Engineer: The surface our antibody Fv is modelled to cover is a mostly helical face of a DUF1462 family protein from a Chloroflexota bacterium, where charged side chains mix with hydrophobic ones.

The target sequence: MVEHTIQISIIEDSRQERCATGCGEDWSSPEAFALAERQIKGRFGDKIQLRYLDLSQVIADDDVVKWKAVIKKKNLPLPLLVINGQPRISGLFDIRQLLDTIEVEIEMGEA

The starting heavy and light chains, each numbered sequentially: VH: EVTLKESGPALVKPTQTLTLTCTFSGFSLSNYIIAVGWIRQPPGKALEWLANIGYRDRKRYNPSLKNRLTISKDTSKNQVVLTMTNMDPVDTATYYCARGGYGSYDVWGQGTMVTVSS VL: DIQMTQSPSSLSASVGDRVTITCLASEDIYDDLAWYQQKPGKAPKLLIYAASRLESGVPSRFSGSGSGTDYTLTISSLQPEDFATYYCQQASPNPVTFGGGTKVEIK

Predicted starting complex, target first:
Amino acid sequence: MVEHTIQISIIEDSRQERCATGCGEDWSSPEAFALAERQIKGRFGDKIQLRYLDLSQVIADDDVVKWKAVIKKKNLPLPLLVINGQPRISGLFDIRQLLDTIEVEIEMGEA
Amino acid sequence: EVTLKESGPALVKPTQTLTLTCTFSGFSLSNYIIAVGWIRQPPGKALEWLANIGYRDRKRYNPSLKNRLTISKDTSKNQVVLTMTNMDPVDTATYYCARGGYGSYDVWGQGTMVTVSS
Amino acid sequence: DIQMTQSPSSLSASVGDRVTITCLASEDIYDDLAWYQQKPGKAPKLLIYAASRLESGVPSRFSGSGSGTDYTLTISSLQPEDFATYYCQQASPNPVTFGGGTKVEIK
């Protein structure tokens, strides 16, 4: 059986000051992350992996090292939404934008 | 500022085809997280979703009406067009276009009243 | 298709009252529920998305709660501008369906 898993990473840096107004979702919140996981399951089933990555953490993870370099080189605003290794949103977003972006990615992959 | 405005005929005869245009500003359908949808409301009745269209011409239709509906976009004019065939007096309603994603519609046009009558 | 059963269909209330409106889905909709306010002759206005998230610019007296199939809109202290019809809407799965509406009238 061939499984097609979509990898989603939400990347933040907890050392950075959060916005005061008009903020997107606080993706470090367990409540917000759990809501996203429930809605992803409801709309798209179980073939989606969602991760939260905090760039402030001391980790030997190759993904963290890679994204630190990309973000710095391209001066990308955080948070960063990455789907299957591709940056899709740079800057604030909420759960509606997350779900819509996933749906586009799935449909583009199936075309 | 995001705005949407519906335009089209106020009166349509039974069996005719209705064509409605949604002209919008302040956003682009090239943004793959944005869609435009159509919703109608018969006088004194509940809202009924009709269709939406988004990035790369992705289209969704209300299954009960799908044989009568066509949605399209003209990105150069910032327009979305809905066509509904074989109009009947029961289709008399206010027709709205709205911006949103697949979960909710955060900005709505003012609506346009379409009366279907001989 | 998901059936959305909204109750009550209408209610009468006074300014300052706590108002509760419910929406029952025919199956689990995974918190993918929105609430809209509509005044006569006007387009609907989004109040709540994702069951509990307050849309920007909406007064904090509006709140949403619930999960699974049972969802609630609460107005903690009704104001004169809140007399309107309220609709719930689900979007998972397709097609998008709305509840029948709840008309909130002045007592």

Analyst: Every structure and every effect on binding here is a computational prediction, not a measurement.

Engineer: What would you anticipate from light Tyr49Ala, in the framework beside CDR-L2?

Analyst: The starting design has no reliable pose, so this tyrosine's contacts are unknown. A decline is predicted. The mutant cannot be placed either, but losing the ring may remove packing surface.

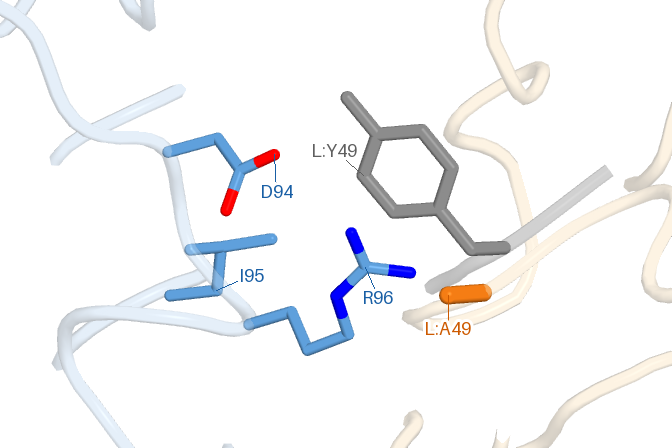
Light Tyr49Ala, with the old side chain gray, the new one orange, and target Asp94, Ile95 and Arg96 blue. Throughout, dashed lines are the polar contacts of just the one model drawn; the discussion ignores those that don't recur across predictions.

Engineer: Heavy Gly103, in CDR-H3, has no known partner. Does Gly103Trp bind more tightly than the parent sequence?

Analyst: No, less tightly, by prediction. The pose stays uncertain, though an indole may be too bulky for this loop.

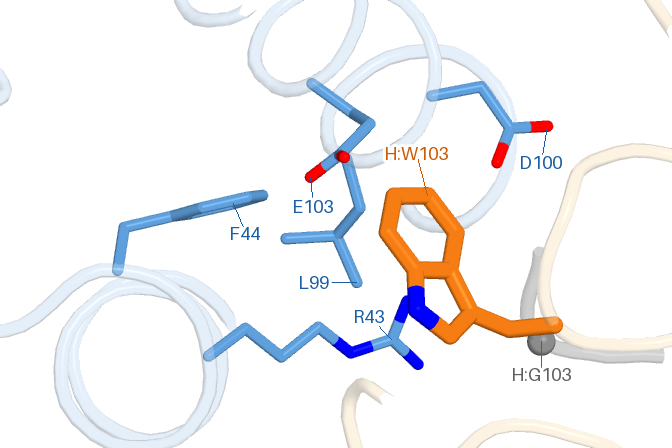
Heavy Gly103Trp with target Arg43, Phe44, Leu99, Asp100 and Glu103.

Engineer: What happens with light Arg53Tyr, in CDR-L2, where the arginine's contacts are also unresolved?

Analyst: Predicted binding goes down. No dependable contacts emerge, but the lost positive charge could matter.

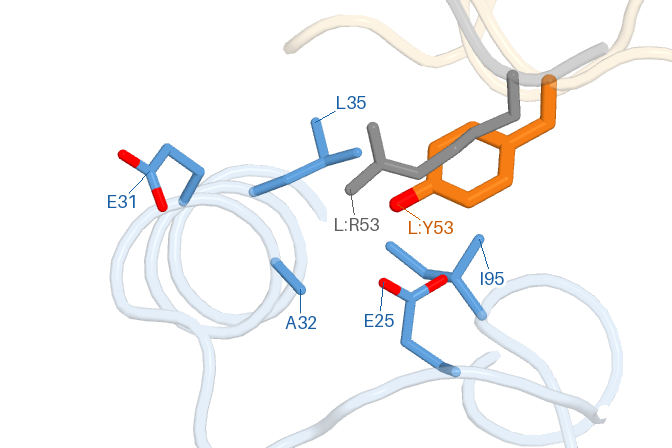
Light Arg53Tyr with target Glu25, Glu31, Leu35 and Ile95.

Engineer: Is heavy Tyr32Phe, in CDR-H1, expected to increase affinity?

Analyst: No, a decrease is expected. Only the hydroxyl is removed, which suggests it is useful, although neither ring can be placed against the target.

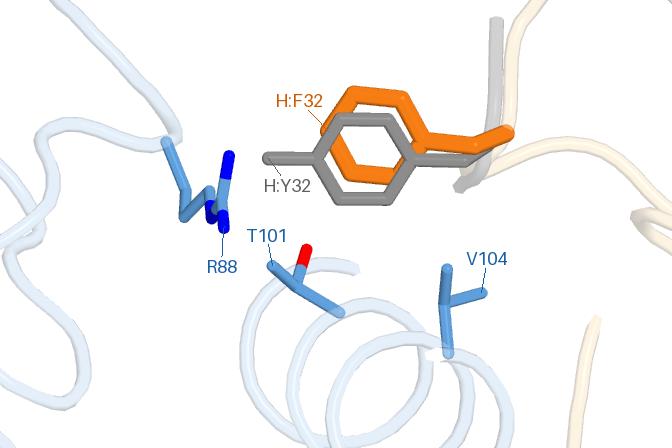
Heavy Tyr32Phe with target Arg88, Thr101 and Val104.

Engineer: Does heavy Arg58Glu, in CDR-H2, weaken or strengthen the association?

Analyst: It weakens the modelled association. Neither residue has clear contacts, but reversing the charge might bring repulsion from acidic target residues.

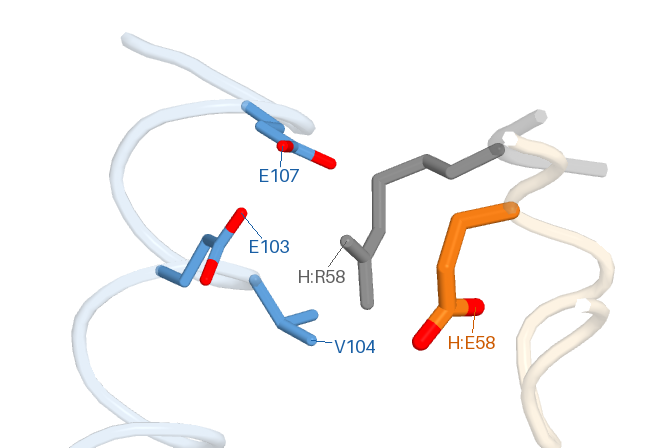
Heavy Arg58Glu with target Glu103, Val104 and Glu107.

Engineer: Light Arg53Lys keeps the charge. What outcome would you anticipate?

Analyst: A predicted decline, with the pose still unsettled. Charge alone seems insufficient, so arginine's reach or its branched, hydrogen-bonding tip may count.

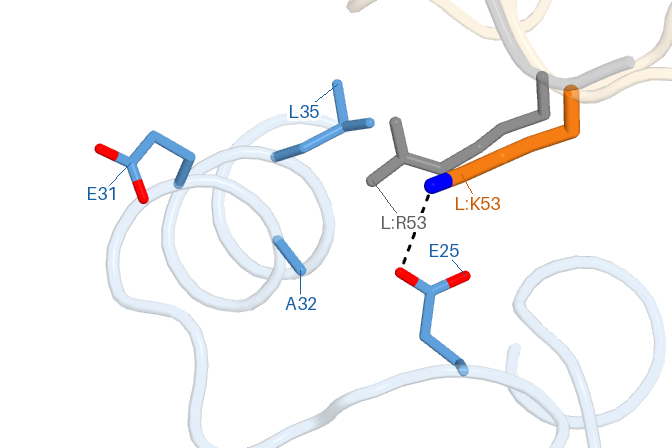
Light Arg53Lys with target Glu25, Glu31, Ala32 and Leu35.

Engineer: Does light Arg53Met, long but neutral, bind more tightly than the parent sequence?

Analyst: No, it is computed to bind less tightly. Its partners are unknown, but a flexible nonpolar chain apparently cannot replace arginine.

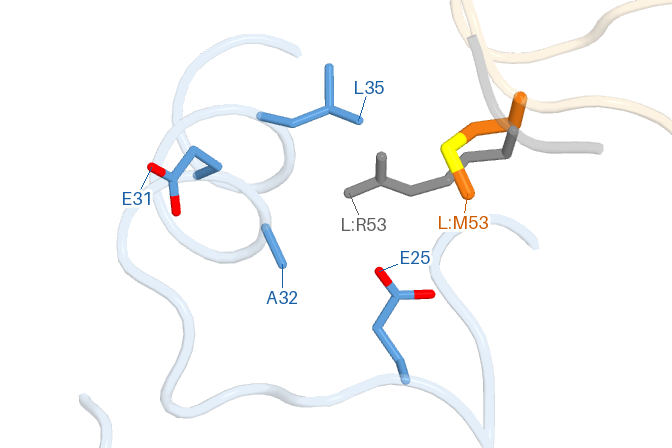
Light Arg53Met with target Glu25, Glu31, Ala32 and Leu35.

Engineer: What happens to binding with heavy Gly101Arg, at another unplaced CDR-H3 glycine?

Analyst: It likely goes down, according to the prediction. A long, charged side chain may disturb the loop, though there is no trustworthy pose to confirm that.

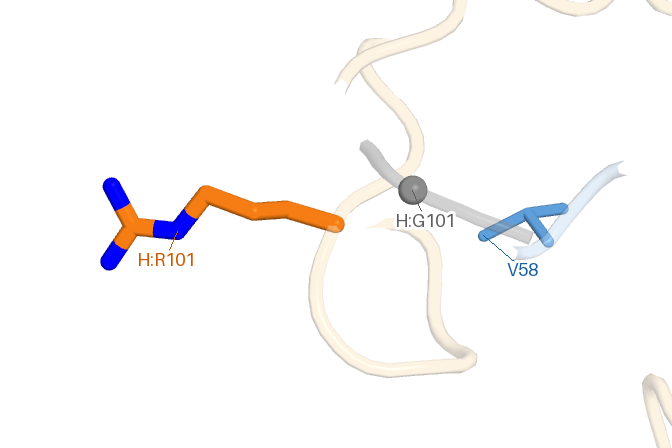
Heavy Gly101Arg with target Val58, the old binder laid onto the new pose.

Engineer: Is light Tyr49Trp, which enlarges that framework ring, expected to raise affinity?

Analyst: No, a decrease is expected, again without defined contacts. Since alanine also loses, the position may need tyrosine's size or its hydroxyl.

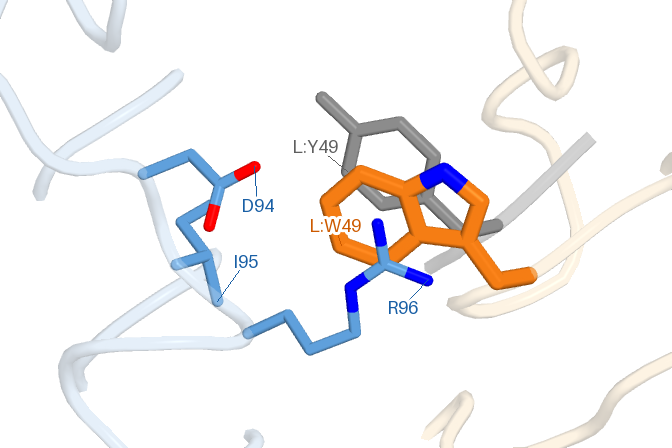
Light Tyr49Trp with target Asp94, Ile95 and Arg96.

Engineer: Does light Tyr30Leu, in CDR-L1, strengthen or weaken the association?

Analyst: It is predicted to weaken it. Contacts are uncertain before and after, but a branched side chain may pack less well here than a flat ring.

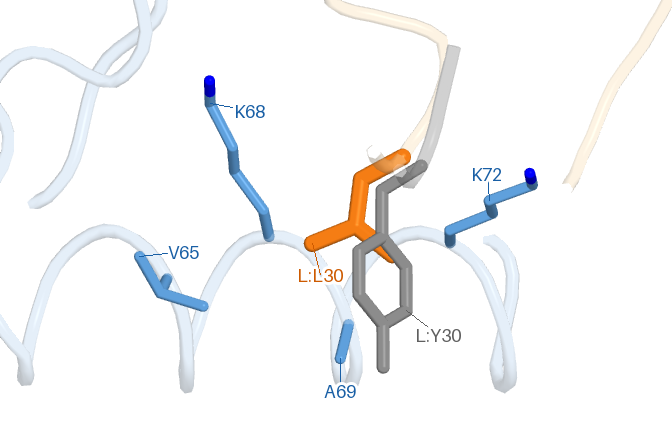
Light Tyr30Leu with target Val65, Lys68, Ala69 and Lys72, the old binder laid onto the new pose.

Engineer: What would you anticipate from light Arg53Val, which is short and branched?

Analyst: A decline in computed binding, with no settled pose. Tyrosine, lysine, methionine and valine all fall short, which points to arginine's guanidinium group.

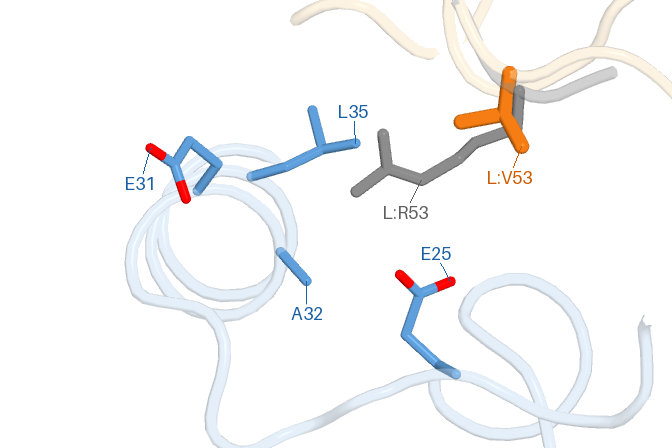
Light Arg53Val with target Glu25, Glu31, Ala32 and Leu35.

Engineer: Light Ala50, in CDR-L2, has no assigned contacts. Does Ala50Tyr bind more tightly?

Analyst: No, less tightly in the prediction. The ring may lack room, though the geometry is unresolved. The starting design remains the parent sequence.

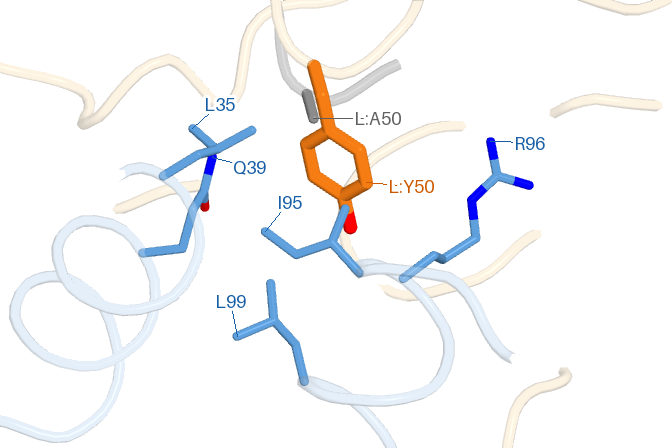
Light Ala50Tyr with target Leu35, Gln39, Ile95, Arg96 and Leu99.

Engineer: What happens with heavy Tyr102Ile, in CDR-H3, where the tyrosine's partners are unknown?

Analyst: Predicted binding goes up by a large margin, and this design becomes the parent sequence. The isoleucine makes no consistent contact with the target, so its contacts do not explain the gain. Perhaps removing the bulky ring lets the loop settle against the helices.

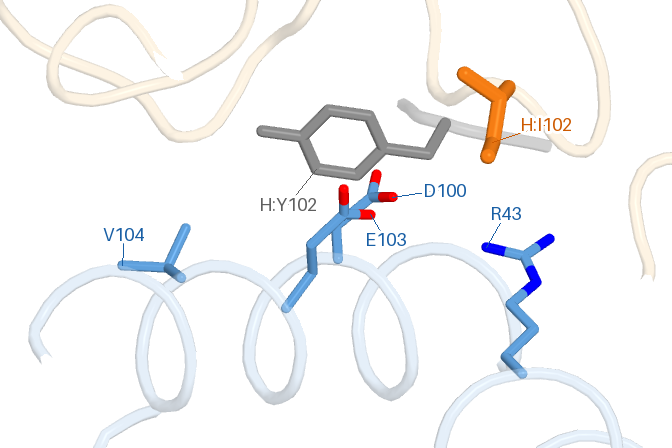
Heavy Tyr102Ile with target Arg43, Asp100, Glu103 and Val104.

Engineer: In this parent sequence, heavy Gly103 just grazes target Arg43. Is Gly103Ser expected to increase affinity?

Analyst: Yes, an increase is expected, and the mutation is carried forward. The serine only brushes target Arg43 and Arg96, but contacts shift elsewhere. Heavy Ile102 now rests against target Leu99, and its backbone hydrogen-bonds to target Asp100. The backbone of light Ala91 gains a hydrogen bond to target Arg43. Meanwhile, light Tyr30 loses its packing against target Lys41, and light Ser92 loses its hydrogen bond to the backbone of target Gly42.

A small side chain may favor a loop shape that seats its neighbor better. Tryptophan may be too large for that, although its design has a different parent sequence.

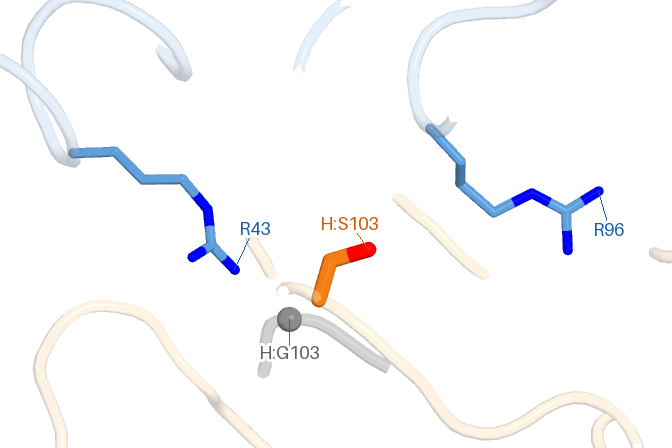
Heavy Gly103Ser with target Arg43 and Arg96.

Engineer: Light Ser92, in CDR-L3, lies against target Arg43. Does Ser92Val weaken or strengthen the association?

Analyst: It strengthens the predicted association, and the mutation is kept. The valine only skims target Gly42 and Arg43, so direct contact does not account for the gain. With serine's hydrogen bond to the target already gone, its hydroxyl may be expendable, and a beta-branched residue might steady the loop beside light Ala91.

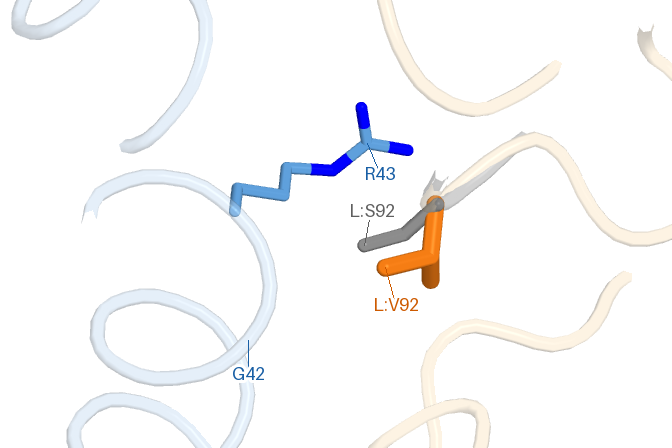
Light Ser92Val with target Gly42 and Arg43.

Engineer: Which design ranks best overall?

Analyst: The one combining heavy Tyr102Ile, heavy Gly103Ser and light Ser92Val. Its predicted binding is far better than the starting design's, and its interface is modelled with confidence.

Its sequence: VH: EVTLKESGPALVKPTQTLTLTCTFSGFSLSNYIIAVGWIRQPPGKALEWLANIGYRDRKRYNPSLKNRLTISKDTSKNQVVLTMTNMDPVDTATYYCARGGISSYDVWGQGTMVTVSS VL: DIQMTQSPSSLSASVGDRVTITCLASEDIYDDLAWYQQKPGKAPKLLIYAASRLESGVPSRFSGSGSGTDYTLTISSLQPEDFATYYCQQAVPNPVTFGGGTKVEIK

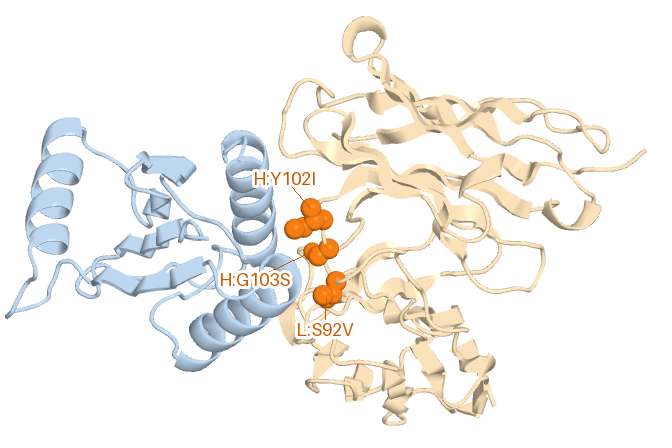
The whole final complex, with the target pale blue, the binder pale orange, and side chains that differ from the start as orange spheres.

Engineer: So what does this target want from a binder?

Analyst: At the center, the predictions favor a CDR-H3 without bulky side chains: glycine over arginine at heavy 101, isoleucine over tyrosine at 102, and serine at 103. In the final complex, heavy Ile102 nestles against target Arg43, Phe44, Leu99 and Glu103, while its backbone hydrogen-bonds to target Arg43 and Asp100. Target Arg43 is also held by a salt bridge from light Asp32 and by the backbone of light Ala91, beside which valine is preferred to serine.

Around that center, they favor complementary charges. Light Arg53 pairs with target Glu25 and Glu31, and heavy Arg58 with target Glu103 and Glu107, which may explain why replacing either arginine fares poorly. Further salt bridges, not probed by mutation, join heavy Arg60 to target Glu103, light Asp31 to target Arg38, and light Glu55 to target Arg96.

They also favor keeping the surrounding tyrosines. Light Tyr49 hydrogen-bonds to target Asp94 and lies along Asp94, Ile95 and Arg96. Light Tyr30 covers target Gly42, heavy Tyr32 meets target Val104, and heavy Tyr55 meets target Val104 and Met108. These contacts leave the apparent value of heavy Tyr32's hydroxyl unexplained.

The predictions argue against replacing the arginines that face glutamates, swapping the tyrosines at light 30, light 49 or heavy 32, and putting large side chains at light 50, heavy 101 or heavy 103.